# Mutational analysis of a minibinder against a RidA family protein

The starting design is a 67-residue minibinder that lays three strands and a helix against a RidA family protein from Mycobacteriales. All structures and binding effects described here are computed, and none is measured.

Target sequence: MSDNTIGSPPKPSGPYSPSVRRGNLVFTAGQCGYRADKTLADGFEAQTELALENLRAALAVSDATLADVVTVNVFLTDPGQFEAMNVIYSEFFGDHQPARTTVTVTLRPGVLFEINAQAVLS

Starting design: MKIEPQLARDEFGKPAYVFTFVDDDFEWRLPVPVANPPEEFEAALEEALEMKELLEEAVEEDRRRHH

Modelled complex:
């Protein structure tokens, strides 16, 4: 759970950022299907859709758009959901096709889908 | 930043190590594909540690830029 504390300078263990930059390179934190109230969306499809919108928002914090994304890493808990994920993912990214690695791993309790991205600003 | 490995499979059933980097509720995961998991763990870890350095530098640079 994030703490929305603001300081100058930021405290050493202060609030996490949804994304960070080094020069033109942007890294997003892992994005999951959490609503603004920190509850998970119900079910795989809803979590995937919301995680992708959360990814767009995380990129925007660092002034990046989906078109700037060069690499994504996708994490599932159930390999049987890969095909359903691909439908949602392809509609979201459209004709933009960043390099993608998808693996099945253990995620936090209740989380069915997680994605992070690396982007290059122009 | 704390790092934890998991052995995982990609969409084609091929192995990968997944390294989870954790700092102050910040979680980031890096998959590193491998062909021979036991034999390639140290090389995969080295790649993950290089990415960890990049991530830590990005966090520090972002703090300077946006404080």

The binder's first strand pairs with the target backbone at T104, and its second sets V18 against target F75, V103 and V105. The third, including binder F26 through R29 and P31, crosses the target's sheet and forms salt bridges with target R108 and E114. The helix covers target V20, R22 and F27.

Each round makes two mutations in the binder and compares the variant with the parent sequence, the best design up to that point.

## The helix and neighbouring strands

Round 1 combines Q6M and L55A. Binder Q6 hydrogen-bonds to the backbone of target T106, and L55 lies against target F27. The variant is predicted to engage the target less strongly than the parent sequence does. M6 trades the hydrogen bond for contact with target V105, A55 still meets target F27, and binder W28 loses its bond to target T28. Either the missing polar group or the smaller helix side chain could be responsible.

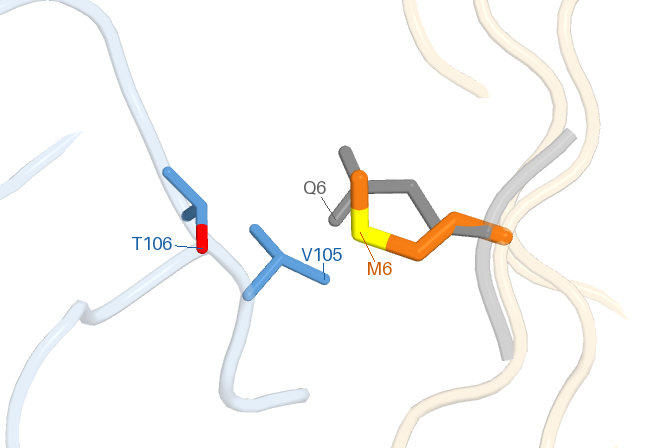
Q6M near target V105 and T106, with the old side chain in gray, the new one in orange and target residues in blue. Here and below, any dashes link polar atoms that lie close in one sampled model; the discussion ignores those that don't recur across predictions.

Round 2 tests E57D and H67F. Binder E57 forms a salt bridge with target R22, while H67 has no lasting contact. The predicted binding verdict is steady. The shorter D57 keeps the bridge, and F67 reaches target P12 without evident benefit.

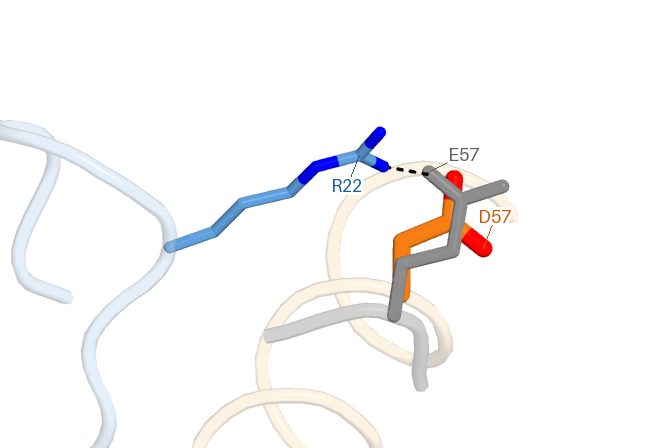
E57D beside target R22.

Round 3 introduces L54F and R65Q. Binder L54 grazes target R22 and F27, and R65 sits near the like-charged target R21. For this pair, predicted binding is about unchanged. F54 rests against target R22, L25 and F27, and Q65 removes the charge opposition. Those changes may be offset by the loss of binder E11's salt bridge with target R100 and binder A58's contact with target F27.

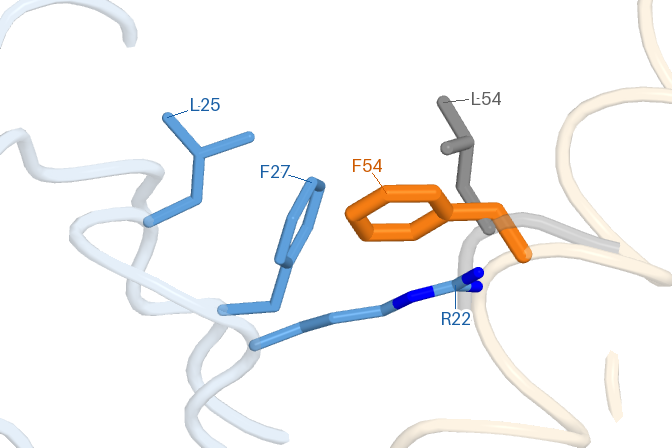
L54F with target R22, L25 and F27.

Round 4 pairs D10E with L55A. Binder D10 skims target T102 and V103, and L55 contacts target F27. The variant is expected to bind less strongly than its parent. E10 remains peripheral, A55 leaves target F27, and binder W28 loses its contacts with target F27 and T28. Both L55A variants fall behind, suggesting that leucine supports this hydrophobic cluster, although the mutation is never tested alone.

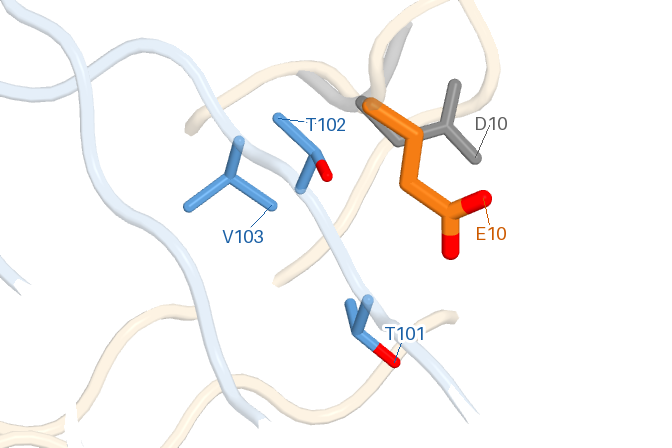
D10E alongside target T101, T102 and V103.

Round 5 makes P31W and D62R. Binder P31 nestles among target N73, F75, T101 and V103, and D62 touches target V20. Predicted binding worsens sharply, and no reliable bound arrangement emerges. Tryptophan may be too large for the proline's site, or arginine may be repelled by nearby target arginines.

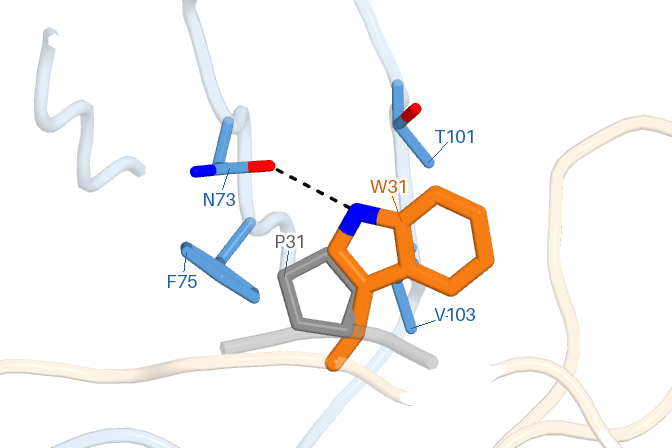
P31W with target N73, F75, T101 and V103.

## The target's N-terminal loop and adjoining sheet

Round 6 brings in E4F and D25E. Binder E4 has no persistent contact, and D25 leans on target Y16. For this variant, computed binding is higher, and it becomes the parent sequence. F4 lies against target P9 and P10, while E25 forms a backbone hydrogen bond with target S17. Aromatic rings stack well on proline, so both the new nonpolar contact and the backbone pairing are plausible contributors.

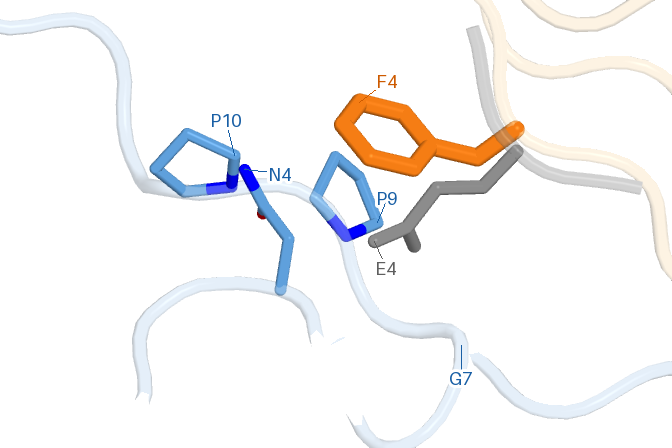
E4F near target N4, G7, P9 and P10.

Round 7 tests E25V and E61W. Binder E25 pairs with the backbone of target S17, and E61 contacts target R22 and hydrogen-bonds to target G23. The variant is predicted to bind about as strongly as the parent sequence. V25 keeps the pairing, which needs no particular side-chain group, and touches target P15. W61 lies along target R21 and R22, perhaps compensating for the lost hydrogen bond.

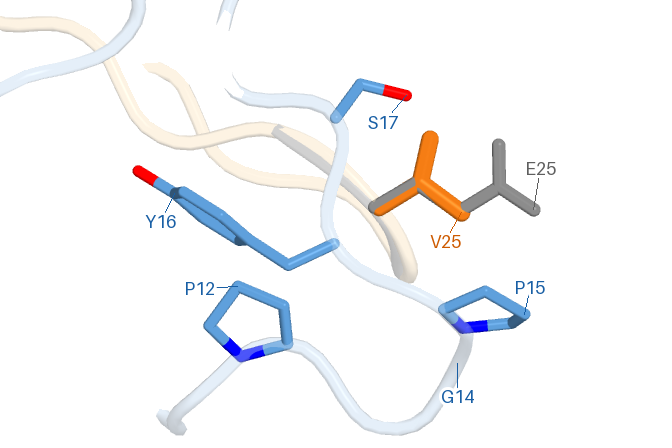
E25V beside target P15, Y16 and S17.

Round 8 combines V18M and F26Y. Binder V18 meets target F75, V103 and V105, while F26 sits among target S19, V20, F27, T28 and A29. The modelled verdict is much worse binding. M18 loses target V103, Y26 contacts only target S17 and V20, and binder E25's backbone pairing disappears. The added hydroxyl may not fit the phenylalanine's site, though the longer methionine could also disturb the fit.

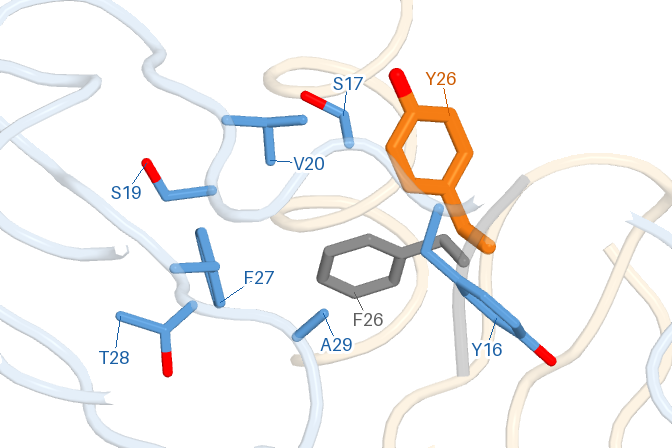
F26Y among target S17, S19, V20, F27, T28 and A29.

Round 9 makes A16S and E25R. Binder A16 only brushes target V103, and E25 bonds to target S17. For these mutations, predicted binding holds steady. S16 stays marginal, and R25 preserves the backbone bond despite the reversed charge, again suggesting that the main chain matters most here.

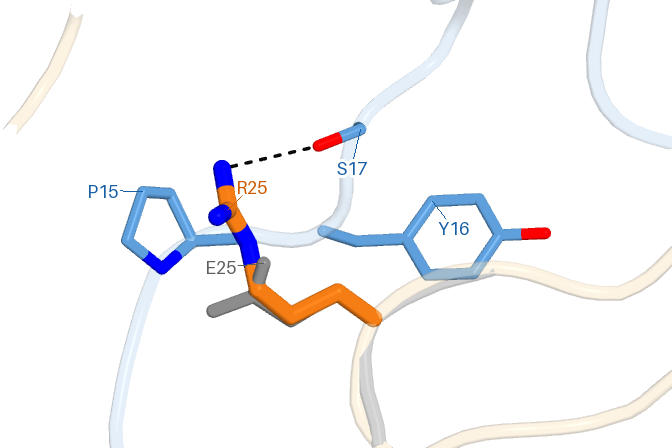
E25R with target P15, Y16 and S17.

Round 10 introduces A8G and D62N. Binder A8 touches target V105, and D62 touches target V20. The variant is predicted to engage the target more strongly, and both mutations are carried forward. G8 only skims target V103 through V105, N62 keeps its contact, and binder A16 settles against target V103. A neutral amide may suit the valine better than a carboxylate does, but the contacts offer no clear explanation.

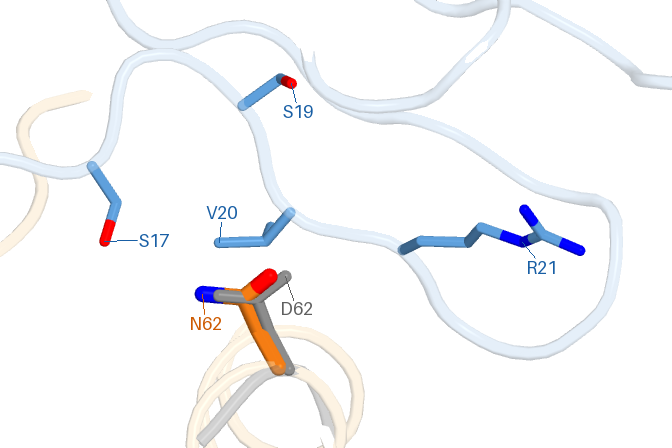
D62N near target S17, S19, V20 and R21.

## The third strand and its surroundings

Round 11 pairs R29V with E40D. Binder R29 stretches across target F75 and L107, forms a salt bridge with target E114 and bonds through its backbone to target N116. Binder E40 lies off the interface. Predicted binding worsens greatly. V29 retains only target F75 and N116, binder E27 loses its pairing with target G30, and D40 makes no contact. Arginine probably suits this site by supplying both a long aliphatic stem and a positive charge.

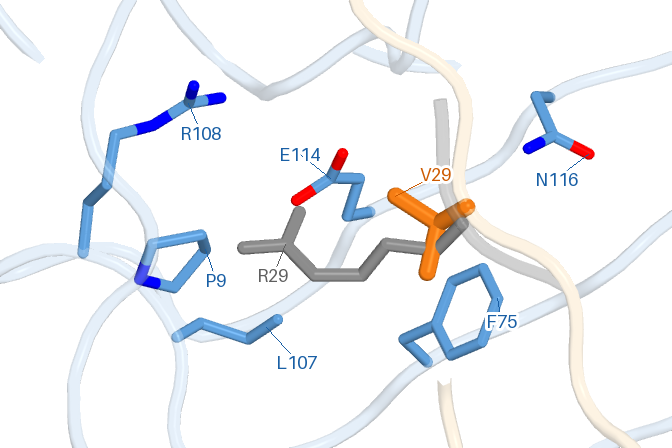
R29V with target F75, L107, R108, E114 and N116.

Round 12 tests L55F and E61V. Binder L55 contacts target F27, while E61 forms a salt bridge with target R22 and a hydrogen bond to target G23. For this pair, expected binding is lower. V61 loses both polar interactions. F55 still meets target F27, but binder F26 and W28 no longer do. Crowding by the new ring is a possible cause, particularly since another uncharged residue at binder position 61 is tolerated in round 7.

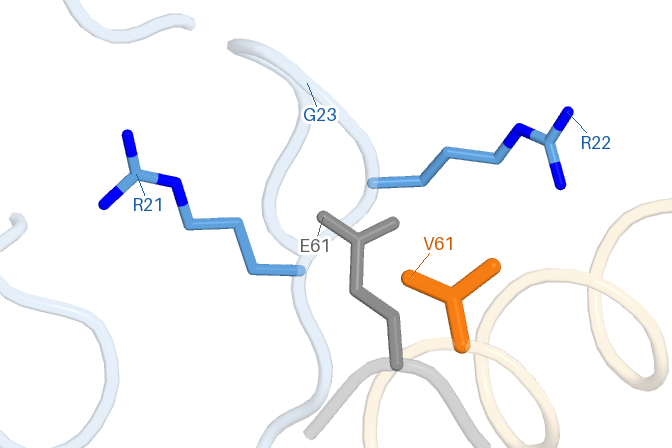
E61V next to target R21, R22 and G23.

Round 13 makes E25K and L54I. Binder E25 touches target P15 and pairs with target S17, and L54 contacts target L25 and F27. The variant is modelled to bind about as strongly as its parent. K25 keeps both interactions, and I54 retains target F27, so the changes appear too conservative in their contacts to matter.

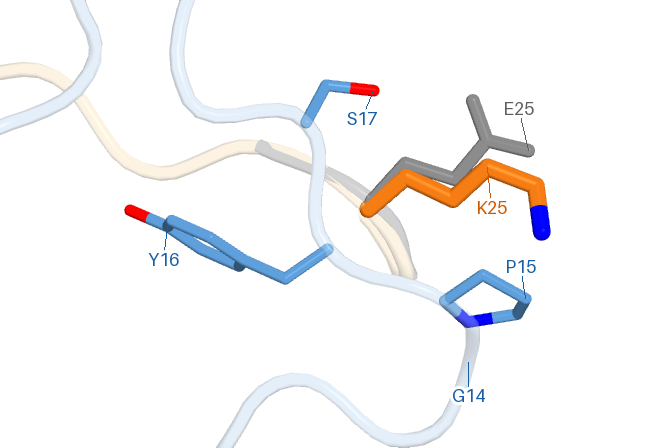
E25K beside target G14, P15, Y16 and S17.

Round 14 combines E27D and P31A. Binder E27 pairs with target G30 and forms a salt bridge with target R108, while P31 contacts target N73, F75 and T101. The computed verdict is weaker binding. D27 keeps the bridge but loses the pairing, A31 touches only target V103, and binder R29 no longer lies against target L107. Shortening these residues probably loosens the strand's fit.

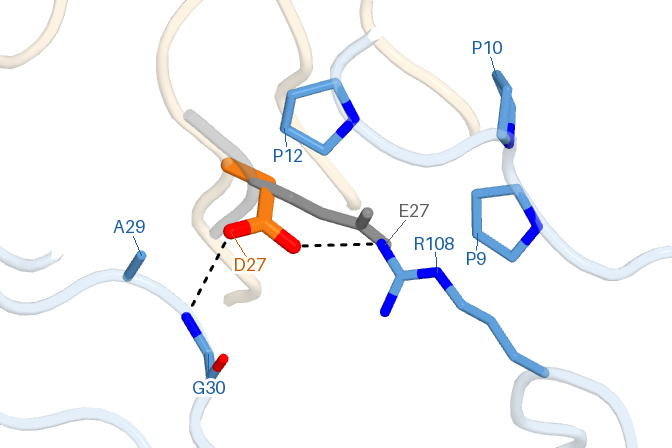
E27D near target P12, A29, G30 and R108.

## Across the binder's sheet

Round 15 introduces Q6N and E11V. Binder Q6 hydrogen-bonds to target T106, and E11 touches target F82 and forms a salt bridge with target R100. For this variant, predicted binding is steady. N6 contacts target V105, and V11 contacts target F82 and T102. Both polar interactions appear dispensable, at least when nonpolar contact replaces them.

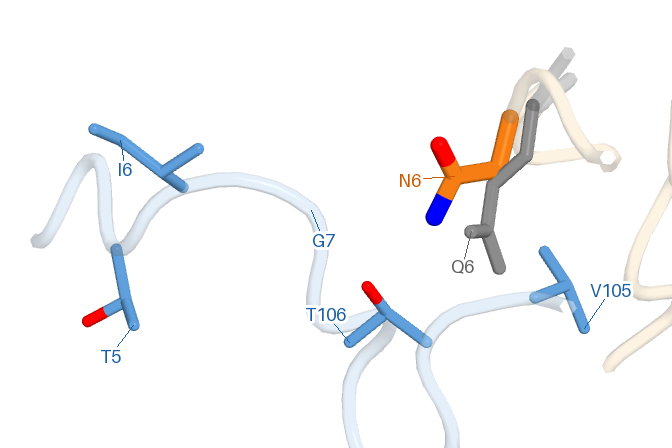
Q6N with target V105 and T106.

Round 16 pairs W28M with E40D. Binder W28 contacts target F27, N116 and Q118 and hydrogen-bonds to target T28, whereas E40 makes no contact. The variant is predicted to bind more strongly and becomes the parent sequence. M28 touches only target N116, D40 stays off the interface, and binder D24 gains a backbone bond with target S13. The slimmer, flexible methionine may let the neighbouring loop settle, although its effect is not separated from that of E40D.

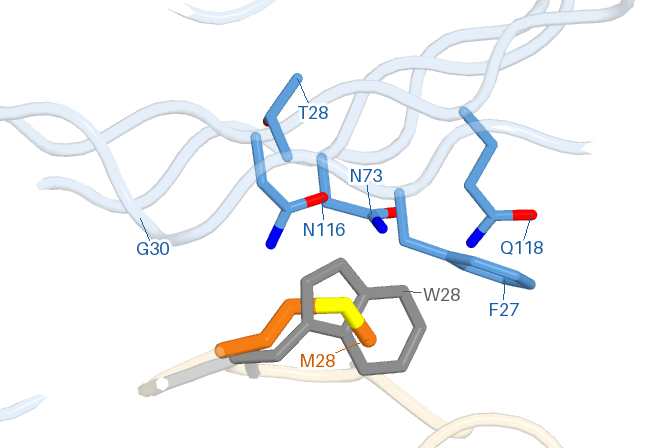
W28M among target F27, T28, N116 and Q118.

Round 17 tests E11R and F26N. Binder E11 touches target F82, and F26 fills its site between target S19, V20, F27, T28 and A29. Predicted binding worsens severely, leaving no dependable model of the complex. Asparagine likely cannot replace the ring's hydrophobic bulk, and R11 may also be repelled by target R100.

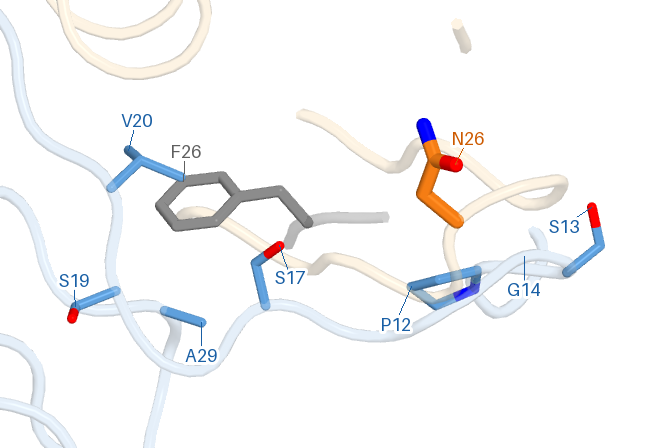
F26N laid onto the parent's pose, near target S17, S19, V20 and A29.

Round 18 makes E11V and A58E. Binder E11 contacts target F82, and A58 fits against target V20, R22 and F27. For this pair, computed binding is lower. V11 adds target T102, E58 loses target F27, and binder F4 leaves target P9 and P10. Since E11V is tolerated in round 15, the likelier cause is a large, charged residue in the alanine's tight site.

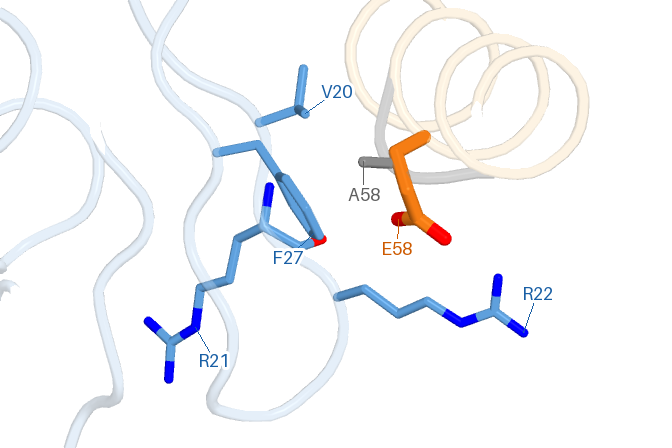
A58E with target V20, R21, R22 and F27.

Round 19 combines P5A and E27G. Binder P5 has no consistent contact, while E27 engages target G30 and R108. The variant is predicted to bind far less strongly than the parent sequence. The binder shifts: G27 pairs with target S17, the salt bridge is gone, and binder F4 loses the target prolines. A5 remains out of contact. Glycine's flexibility and missing charge may unseat the strand, and losing proline could loosen the first strand as well.

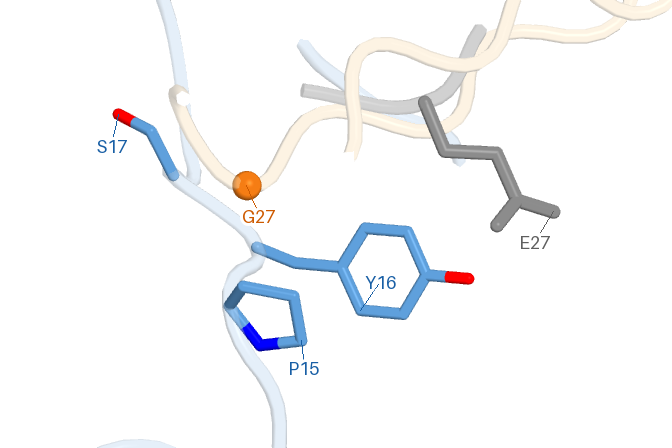
E27G near target P15, Y16 and S17, with the old binder laid onto the new pose.

## The resulting design

The best design comes from round 16 and carries E4F, A8G, D25E, W28M, E40D and D62N. Its interface is modelled with confidence, and its predicted binding is far better than that of the starting design.

Final design: MKIFPQLGRDEFGKPAYVFTFVDDEFEMRLPVPVANPPEDFEAALEEALEMKELLEEAVEENRRRHH

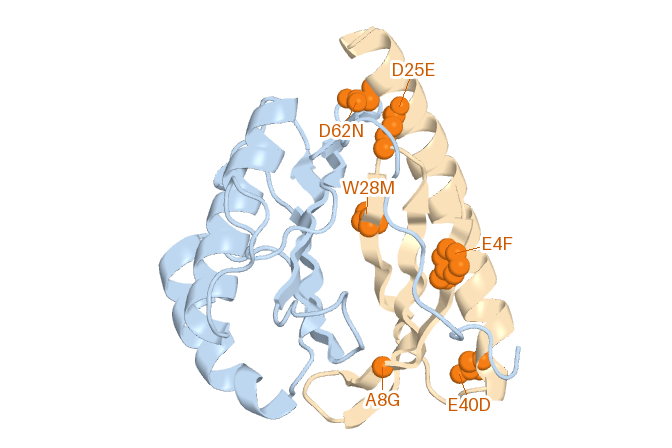
The final complex, with the target in pale blue, the binder in pale orange and side chains that differ from the start as orange spheres.

## What the target wants from a binder

Because mutations come in pairs, preferences at single positions are inferences. The predictions favor an interface centred on the binder's third strand: phenylalanine at 26 against target V20, F27 and A29, glutamate at 27 for target R108, arginine at 29 for target L107 and E114, and a compact proline at 31 beside target F75. Methionine at binder position 28 is favored over tryptophan despite its sparser contacts.

Around this core, the predictions favor binder F4 on target P9 and P10, V18 on target F75, V103 and V105, and L55 with a small A58 over target F27. The best design also has glycine at 8 and a neutral asparagine at 62. Binder position 25 accepts varied side chains while its backbone pairs with target S17, and positions 6, 54 and 57 tolerate modest changes.

The changes to avoid in the binder are polar groups at 26, shorter side chains at 27 and 29, resizing 31 or 55, charged bulk at 58, and possibly arginine at 11 or 62.